User: Two sequences are on the table. Which is which, and where do they meet?
The binder, a 69-residue minibinder, at its starting point: GLEELVELAERDPRAFFRALGEHDDPKAAMDKVAERLPPEQRAKFEALRRFRAGDREALDEVIEFLQEQ
The target, an anti-sigma factor antagonist from Cellulomonas, possibly one domain of it: MHRTTSITVQDDGTVTTVRLSGEIDVTTRDAGRRAVAAAAAGGLPVVLDLREVEFIDSSGVAFLLQCHRACTSAGLDCRLRDVPRQAEVVLTVLGLRDVLPVVRDHASAGR

Here is the predicted structure of the unmutated complex.
Amino acid sequence: MHRTTSITVQDDGTVTTVRLSGEIDVTTRDAGRRAVAAAAAGGLPVVLDLREVEFIDSSGVAFLLQCHRACTSAGLDCRLRDVPRQAEVVLTVLGLRDVLPVVRDHASAGR
Amino acid sequence: GLEELVELAERDPRAFFRALGEHDDPKAAMDKVAERLPPEQRAKFEALRRFRAGDREALDEVIEFLQEQ
Repeated sequence: MHRTTSITVQDDGTVTTVRLSGEIDVTTRDAGRRAVAAAAAGGLPVVLDLREVEFIDSSGVAFLLQCHRACTSAGLDCRLRDVPRQAEVVLTVLGLRDVLPVVRDHASAGR
Repeated sequence: GLEELVELAERDPRAFFRALGEHDDPKAAMDKVAERLPPEQRAKFEALRRFRAGDREALDEVIEFLQEQ
């Protein structure tokens, strides 16, 4: 099954969620820039939700770093959520796992 | 092989990252691939090394490097 590549932004009043789906690469750059701008302007902590990401390359990782940079420049927290295995490998290989923290579930604290 | 990784890095980034992730020592493999690159490209890999070592000022260079891949 293939998913349509998309980047959407939703604000629930406590967190801004940037949801990525499909294949995140150079073709998503413009949509990504708009999402980063919207999230940074929102003034809330930002979650980058990768649950539906099927593939991410170096260009997609650059987008994640741009989000992180924009959020931290605005004084906002920015974390990843539901990172799929392929994306986890790419972040680990590039040594970026420490830069891009993952959302900590409250339930995970009991482990 | 290393030569396959270098070729994949240029021709098929998806396959490159997949193969690298299956490598026993992905960081060492990445460093060896970087040694095969032209000097200009190698300098960009050094920005990644500095960033991984804690040099946050290298972030802009890392972003540019990742976007060029």

Reply: The modelled site on the target has a greasy centre, with Val61, Ala62, Leu65, Val89, Val90, Val93, Leu94, Leu96 and Val99. Around it lie polar Ser58, acidic Glu23, Asp25 and Asp57, and basic Arg29, Arg33, Arg69 and Arg85. The binder covers it mainly with helices 2, 4 and 5. Phe17 rests on target Ser58, Val90 and Leu94, Leu66 on Ser58, Val61 and Ala62, and Arg14 pairs with Glu23 and Asp25. Every structure and every effect on binding described here comes from a prediction model, not from a laboratory test.

User: Start with a double mutant: p.Gly21Ala in helix 2 and p.Ala34Ile in helix 3. How does it compare with the starting design?

Reply: Predicted affinity rises, so both replacements are carried forward in the new incumbent. Gly21 sits only at the fringe of target Val89 and Val93, whereas Ala21 rests against Gln86 and Val89. The added methyl probably fills a little space there. Residue 34 has no lasting contact before or after, and the two effects can't be separated.

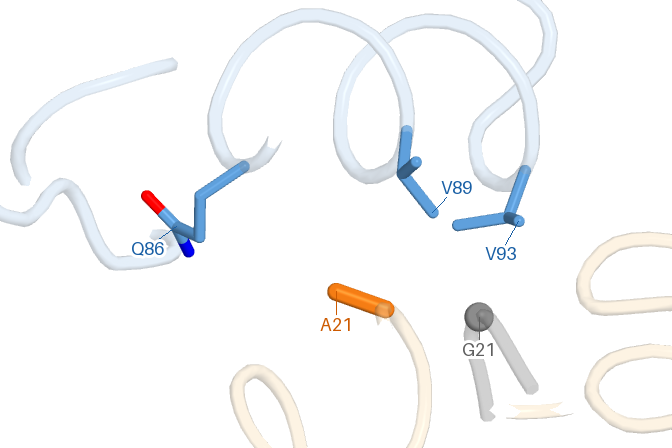
Close-up of p.Gly21Ala near target Gln86, Val89 and Val93, with the old side chain gray, the new one orange and the target's residues blue. Only one of the repeated predictions is pictured each time, with dashes for its possible hydrogen bonds; the text counts only contacts that most of the models share.

User: Next, p.Leu48Tyr in helix 4, where the leucine touches target Leu94. What happens?

Reply: There is a predicted loss, and Leu48 stays. The model gives no trustworthy placement for the tyrosine, so its contacts can't be read. One inference is that a larger, more polar side chain suits greasy Leu94 less well than leucine does.

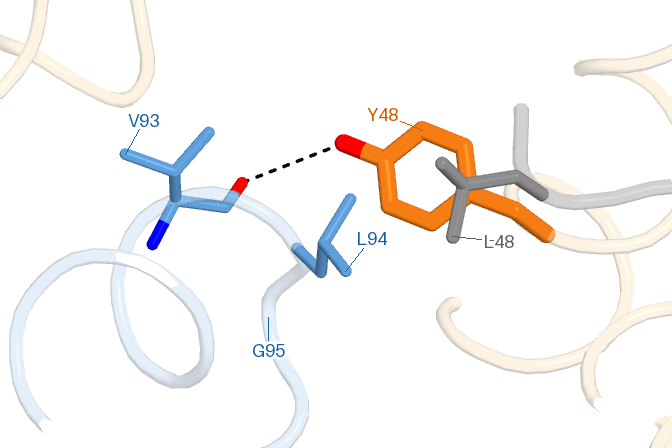
Close-up of p.Leu48Tyr near target Val93, Leu94 and Gly95.

User: And p.Leu66Ile, near the end of helix 5? The two side chains are equally greasy.

Reply: Predicted affinity falls, and the incumbent is unchanged. Leu66 touches target Ser58, Val61, Ala62 and Leu94, and its backbone hydrogen-bonds to Ser58. Ile66 keeps most of the greasy contacts but loses Val61 and that hydrogen bond. Since size and polarity barely differ, the side chain's shape is the likely cause.

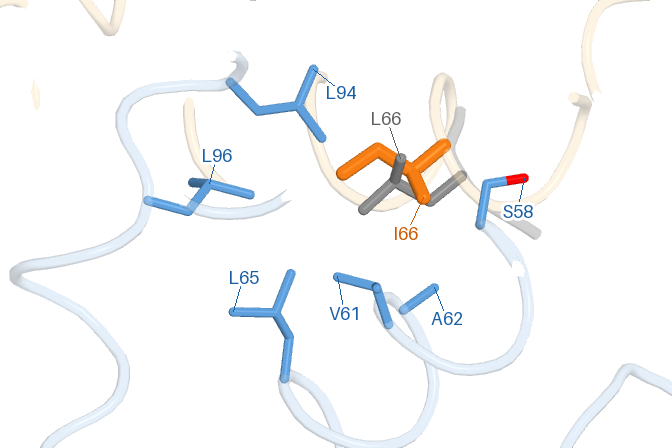
Close-up of p.Leu66Ile near target Ser58, Val61, Ala62 and Leu94.

User: Now four together: p.Ala21Gly in helix 2, with p.Arg49Lys, p.Arg52Phe and p.Ala53Ser in helix 4. Does the set help or hurt?

Reply: It brings a predicted loss, so none of the four is kept. In the incumbent, Ala21 touches target Gln86 and Val89, and Arg52 lies against Leu94 and Gly95; residues 49 and 53 have no steady contact. The mutant's pose is too uncertain to show what replaces these contacts, and the blame can't be divided.

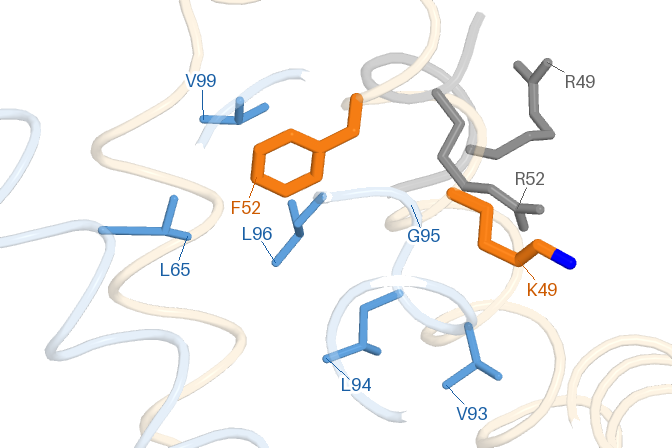
Close-up of p.Arg52Phe and p.Arg49Lys near target Val93, Leu94 and Gly95.

User: Consider p.Phe17Tyr alone, in helix 2. The phenylalanine lies on target Asp57, Ser58 and Val90. What does one hydroxyl do?

Reply: It gives a large predicted gain, and Tyr17 joins the incumbent. The ring keeps the same three neighbours, while the binder's Gln69 now hydrogen-bonds to target Ser58. A plausible reading is that tyrosine suits a mixed patch: its ring faces greasy Val90, and its polar group tolerates Asp57 and Ser58.

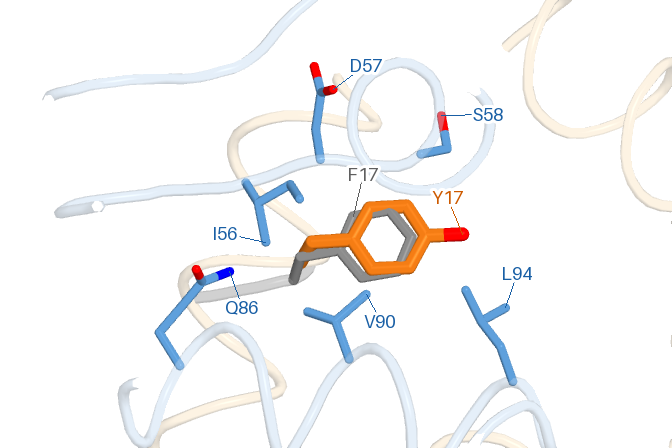
Close-up of p.Phe17Tyr near target Asp57, Ser58 and Val90.

User: What about trimming helix 5 with p.Ile63Val?

Reply: Predicted affinity stays about level, so the incumbent keeps Ile63. The isoleucine touches target Leu65 and Gln66; the shorter valine holds Leu65 but drops Gln66. That contact seems to matter little by itself.

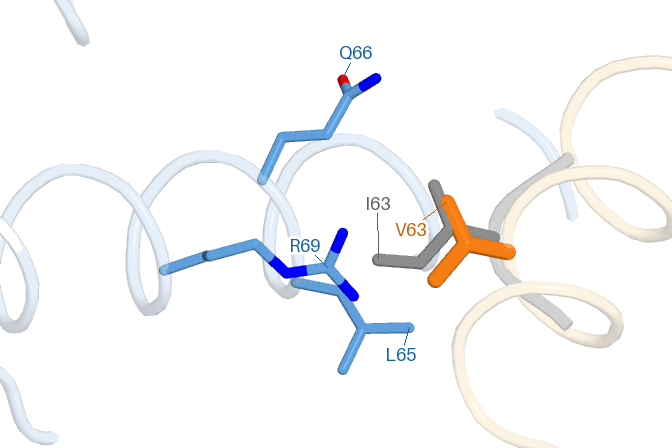
Close-up of p.Ile63Val near target Leu65, Gln66 and Arg69.

User: Next is a pair, p.Gly1Ser at the loose N-terminus and p.Arg52Leu in helix 4. Where does that lead?

Reply: To a predicted loss, with neither replacement kept. Residue 1 touches nothing on the target in either form. Arg52 rests on target Leu94, while Leu52 moves its contact to Gly95. Losing the arginine's contact may be the cost, though the pair can't settle that.

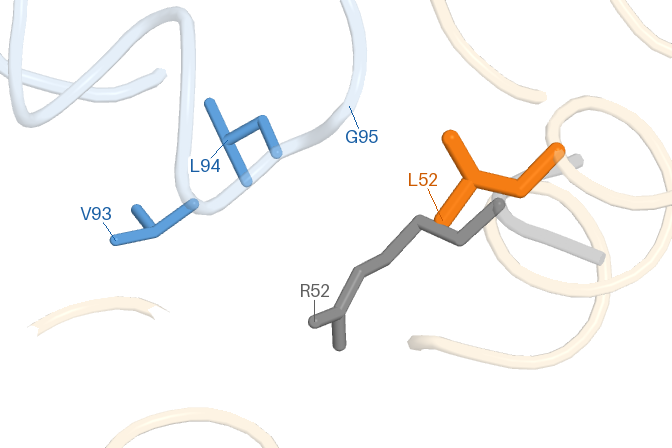
Close-up of p.Arg52Leu near target Val93, Leu94 and Gly95.

User: Then four at once: p.Tyr17Met in helix 2, p.Pro26Phe in helix 3, p.Arg52Met in helix 4 and p.Gln69Leu in the C-terminal loop?

Reply: The predicted loss is large, and all four are dropped. In the incumbent, Tyr17 covers target Asp57, Ser58 and Val90, Pro26 touches Val89, Arg52 touches Leu94, and Gln69 hydrogen-bonds to Ser58. The mutant has no reliable pose, so its new contacts are unknown. Two polar groups near Ser58 are gone, which may contribute.

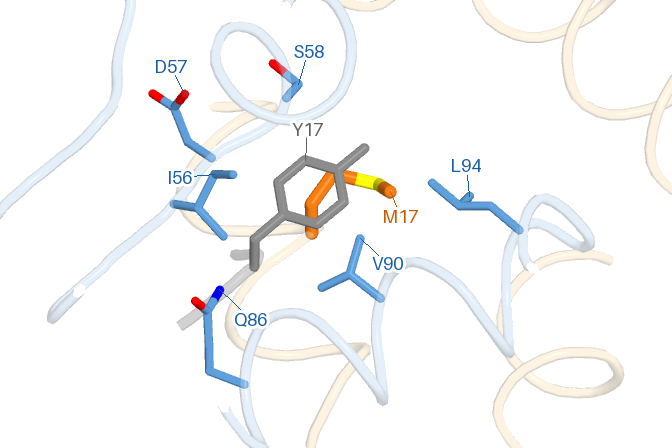
Close-up of p.Tyr17Met near target Asp57, Ser58 and Val90.

User: Suppose only those two positions change, both to phenylalanine: p.Tyr17Phe and p.Gln69Phe?

Reply: Predicted affinity falls, and the incumbent stands. Phe17 still covers target Asp57, Ser58 and Val90 and adds Phe55. Phe69 still touches Ser58 but can't make glutamine's side-chain hydrogen bond. The binder's Leu66 gains a backbone hydrogen bond with Ser59, yet the balance is negative. Lost polarity beside Ser58 fits the result, shared between the two positions.

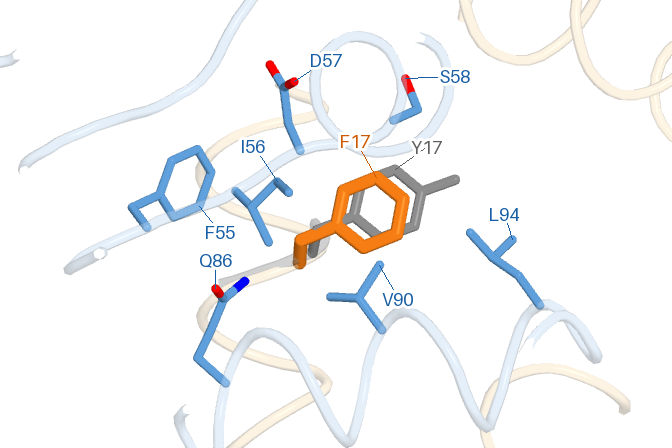
Close-up of p.Tyr17Phe near target Phe55, Asp57, Ser58 and Val90.

User: Back to helix 2, with p.Leu20Met and p.Ala21Glu. The glutamate would sit near the target's Arg85. Does it pay?

Reply: No: the predicted loss is large, and both replacements are rejected. Glu21 does form a salt bridge with target Arg85, and Met20 still touches Val93. But contacts elsewhere suffer: the binder's Arg14 loses its salt bridge with Asp25, and Tyr17 comes off Ser58. Perhaps the bulkier, charged side chain disturbs the fit of helix 2, so that one new ion pair doesn't cover the cost.

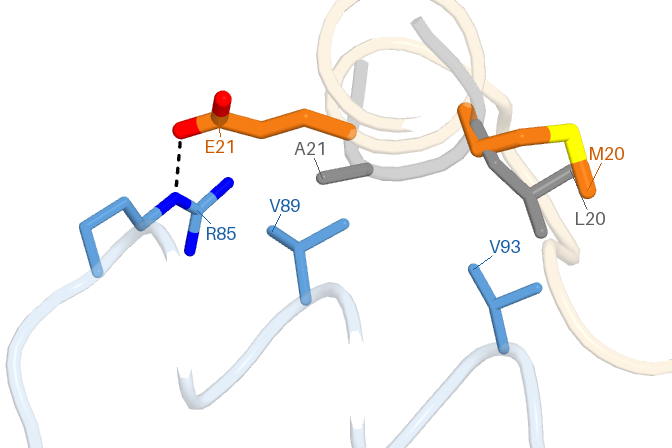
Close-up of p.Ala21Glu and p.Leu20Met near target Arg85, Val89 and Val93, with the old binder laid onto the new pose.

User: Now p.Phe45Tyr in helix 4, which has no steady contact with the target?

Reply: Predicted affinity rises, and Tyr45 enters the incumbent. The contacts don't explain it, because residue 45 touches nothing on the target in either form.

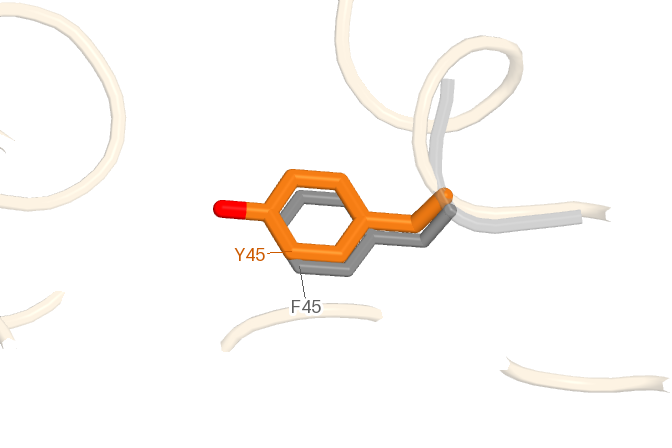
Close-up of p.Phe45Tyr, with no target residue close enough to be drawn.

User: Four more away from the interface: p.Gly1Ser at the N-terminus, p.Glu4Arg and p.Glu10Met in helix 1, and p.Ala28Arg in helix 3. Does the model respond?

Reply: Yes, with a predicted gain, and all four are carried forward. None of these positions has a steady target contact before or after, so the interface offers no reason. Nor can the gain be assigned to any one of them.

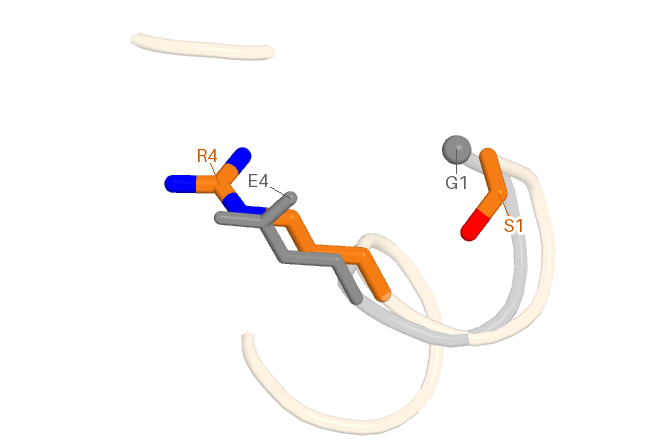
Close-up of p.Gly1Ser and p.Glu4Arg, with no target residue close enough to be drawn.

User: Try larger groups in helix 2, p.Tyr17Trp and p.Ala21Leu, along with p.Ile63Val and p.Gln67Lys in helix 5. What then?

Reply: A large predicted loss follows, and the incumbent keeps its residues. Trp17 actually touches more of the target, adding Phe55, Asp57, Val93 and Leu94 to Ser58 and Val90. Leu21 keeps Gln86 and Val89, and Lys67 touches Gln66. Yet the hydrogen bonds to target Ser58 from the binder's Leu66 backbone and from Gln69 both vanish. The extra bulk in helix 2 may push helix 5 out of place, though four changes came together.

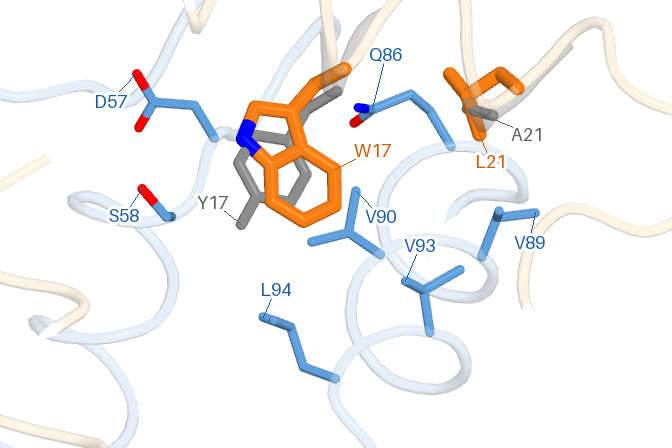
Close-up of p.Tyr17Trp and p.Ala21Leu near target Asp57, Ser58, Val89 and Val90.

User: Next, p.Tyr17His and p.Leu20Ile in helix 2, p.Arg56Val in helix 5 and p.Gln69Arg in the end loop?

Reply: Predicted affinity drops steeply, and nothing is kept. The incumbent's Tyr17 covers target Ser58 and Val90, and Gln69 hydrogen-bonds to Ser58; Leu20 and Arg56 make only marginal contact. The mutant's pose can't be trusted, so the cause stays open. Histidine is also an aromatic ring with polar atoms, but it is smaller than tyrosine and may cover less.

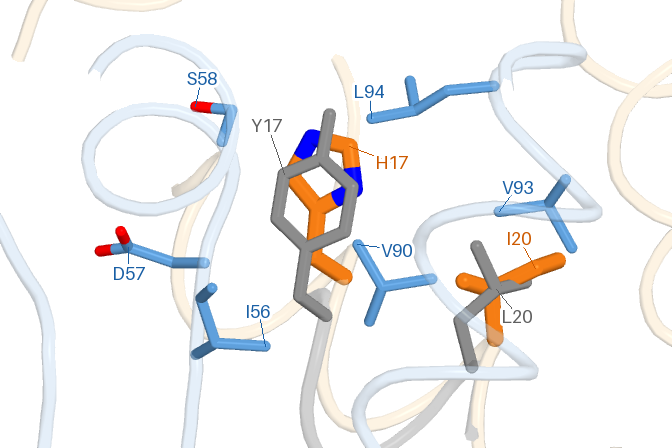
Close-up of p.Tyr17His and p.Leu20Ile near target Ser58, Val90 and Val93.

User: What does p.Arg52Leu do with no other replacement beside it?

Reply: On its own it causes a large predicted loss, and Arg52 remains. The arginine's side chain hydrogen-bonds to the backbone of target Val93 and lies on Leu94. Leucine can't make that hydrogen bond and touches Gly95 instead. The binder's Leu59 gains contact with Arg69, which evidently doesn't compensate in the model.

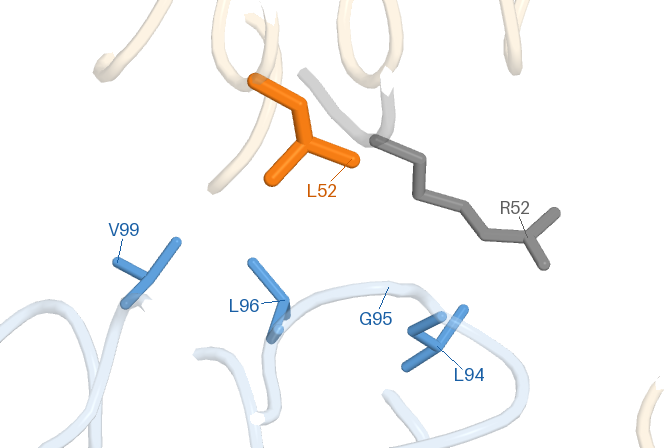
Close-up of p.Arg52Leu near target Leu94 and Gly95, with the old binder laid onto the new pose.

User: Then p.Arg14Phe and p.Tyr17Val in helix 2, with p.Leu59Phe and p.Asp60Asn in helix 5?

Reply: This mutant takes a large predicted loss and is set aside. Arg14 gives up its salt bridges with target Glu23 and Asp25, and Asp60 its salt bridge with Arg69; neither phenylalanine nor asparagine carries the charge to replace them. Phe14 moves onto Asp57, Ser58 and Val90, where Tyr17 had been, and Val17 slides to Val90, Val93 and Leu94. The whole pose shifts. Lost charge pairing is a likely factor, but not an isolated one.

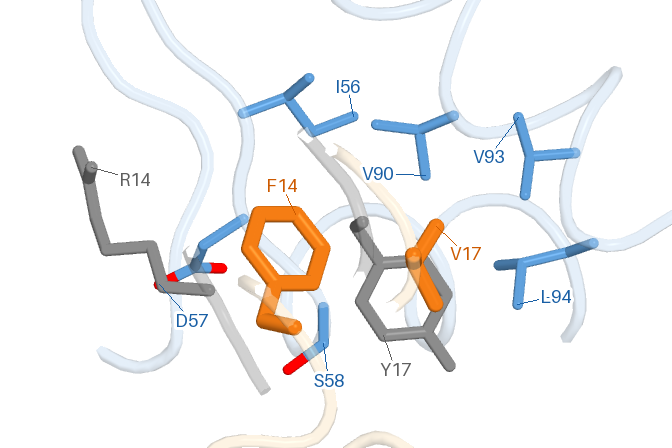
Close-up of p.Arg14Phe and p.Tyr17Val near target Asp57, Ser58, Val90 and Val93, with the old binder laid onto the new pose.

User: Another four: p.Ala9His in helix 1, p.His23Ile in the loop after helix 2, p.Arg52Leu in helix 4 and p.Gln67Glu in helix 5. How does this set fare?

Reply: Predicted affinity rises, and all four enter the incumbent, Leu52 included. Gln67 only grazes target Ala62 and Gln66, whereas Glu67 forms salt bridges with Arg29 and Arg33, and its backbone hydrogen-bonds to Arg29. An acid facing two arginines is a sensible source of gain. Leu52 again trades the Val93 hydrogen bond for contact with Gly95, so its cost may be outweighed here. Residues 9 and 23 touch nothing steadily, and the shares can't be separated.

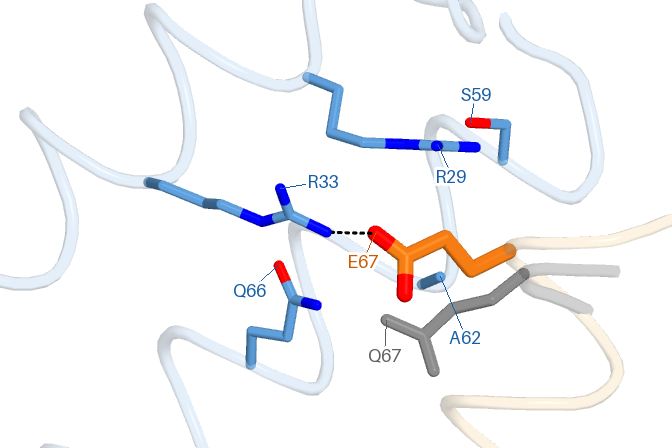
Close-up of p.Gln67Glu near target Arg29, Arg33, Ala62 and Gln66.

User: From there, p.Arg14Gln and p.Leu20Lys in helix 2, p.Lys27Ser in helix 3 and p.Ile63Leu in helix 5?

Reply: The result is a large predicted loss, and the incumbent holds. Gln14 is uncharged and loses the salt bridges with target Glu23 and Asp25. Lys20 leaves greasy Val93 and only skims Asp98, and Ser27 loses Val93 too. Leu63 still touches Leu65 and Gln66. The pose shifts, and Tyr17 comes away from Asp57, Ser58 and Val90. Removing charge at 14 and adding it at 20 both look unfavourable, but they are tested together.

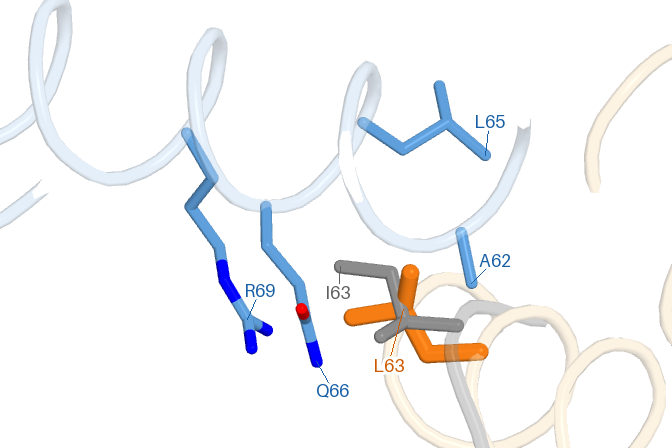
Close-up of p.Ile63Leu near target Ala62, Leu65, Gln66 and Arg69.

User: And p.Leu20Phe in helix 2, p.Val62Gly and p.Leu66Gly in helix 5, and p.Gln69Glu in the end loop?

Reply: Again the predicted loss is large, and none is adopted. Phe20 still touches target Val93 and adds Val90. Gly66, with no side chain to offer, loses Ser58, Ala62 and Leu94 as well as the backbone hydrogen bonds to Ser58 and Ser59. Glu69 loses its contact with Ser58, and Val62 was marginal to begin with. The pose shifts, and the emptied position 66 is a probable contributor.

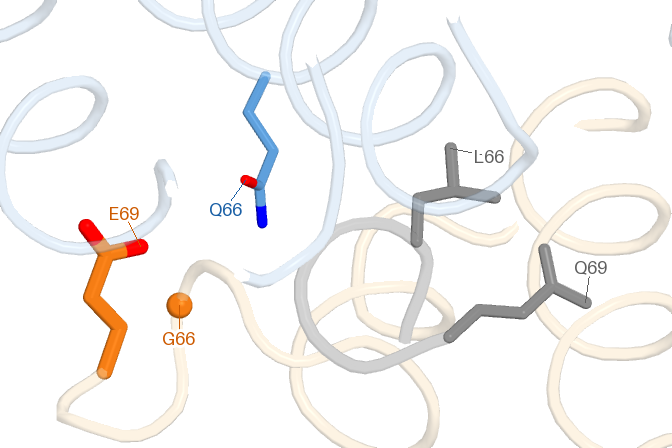
Close-up of p.Leu66Gly and p.Gln69Glu near target Gln66, with the old binder laid onto the new pose.

User: Which design stands at the end?

Reply: The incumbent from the mutant that brought in His9, Ile23, Leu52 and Glu67. It also carries Ser1, Arg4, Met10, Tyr17, Ala21, Arg28, Ile34 and Tyr45, and its predicted gain over the starting design is large.
The final binder: SLERLVELHMRDPRAFYRALAEIDDPKRAMDKVIERLPPEQRAKYEALRRFLAGDREALDEVIEFLEEQ

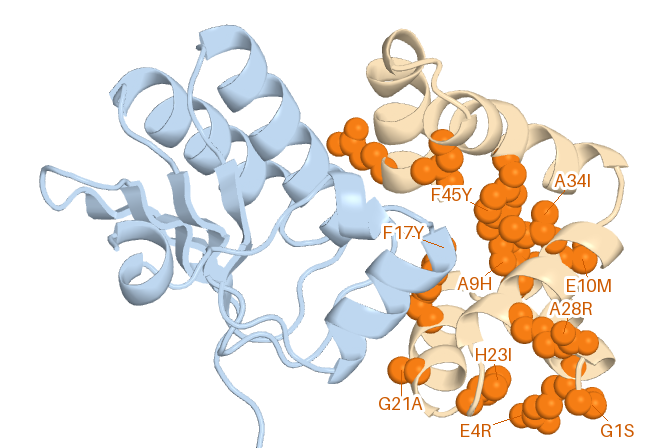
The whole final complex, with the target pale blue, the binder pale orange and the side chains that differ from the start shown as orange spheres.

User: So what does this target want from a binder?

Reply: The predictions favor a greasy core with matched charges at its rim. At 17 they favor tyrosine, the clearest single gain, over target Asp57, Ser58 and Val90; phenylalanine, methionine, tryptophan, histidine and valine all sit in losing designs, though the last four were tried only in groups. At 66 they favor leucine against Ser58, Ala62 and Leu94, since even isoleucine costs affinity in the model. Leucine also looks best at 48, and at 20 no alternative appears in a winning design. Position 21 seems to want small alanine, while 63 accepts valine.

For charge, the predictions favor Arg14 facing target Glu23 and Asp25, Asp60 facing Arg69, and Glu67 facing Arg29 and Arg33, each supported only by grouped replacements. Gln69 suits Ser58, with the same caveat. Position 52 depends on context: leucine loses alone but is carried in the final design. What to avoid is bulk or charge at 21, loss of the charge pairs, and the assumption that more contact means a better design: Trp17 touches more of the target, yet its mutant fares far worse. Some gains, such as Tyr45, come from positions that never touch the target, and the contacts can't say why.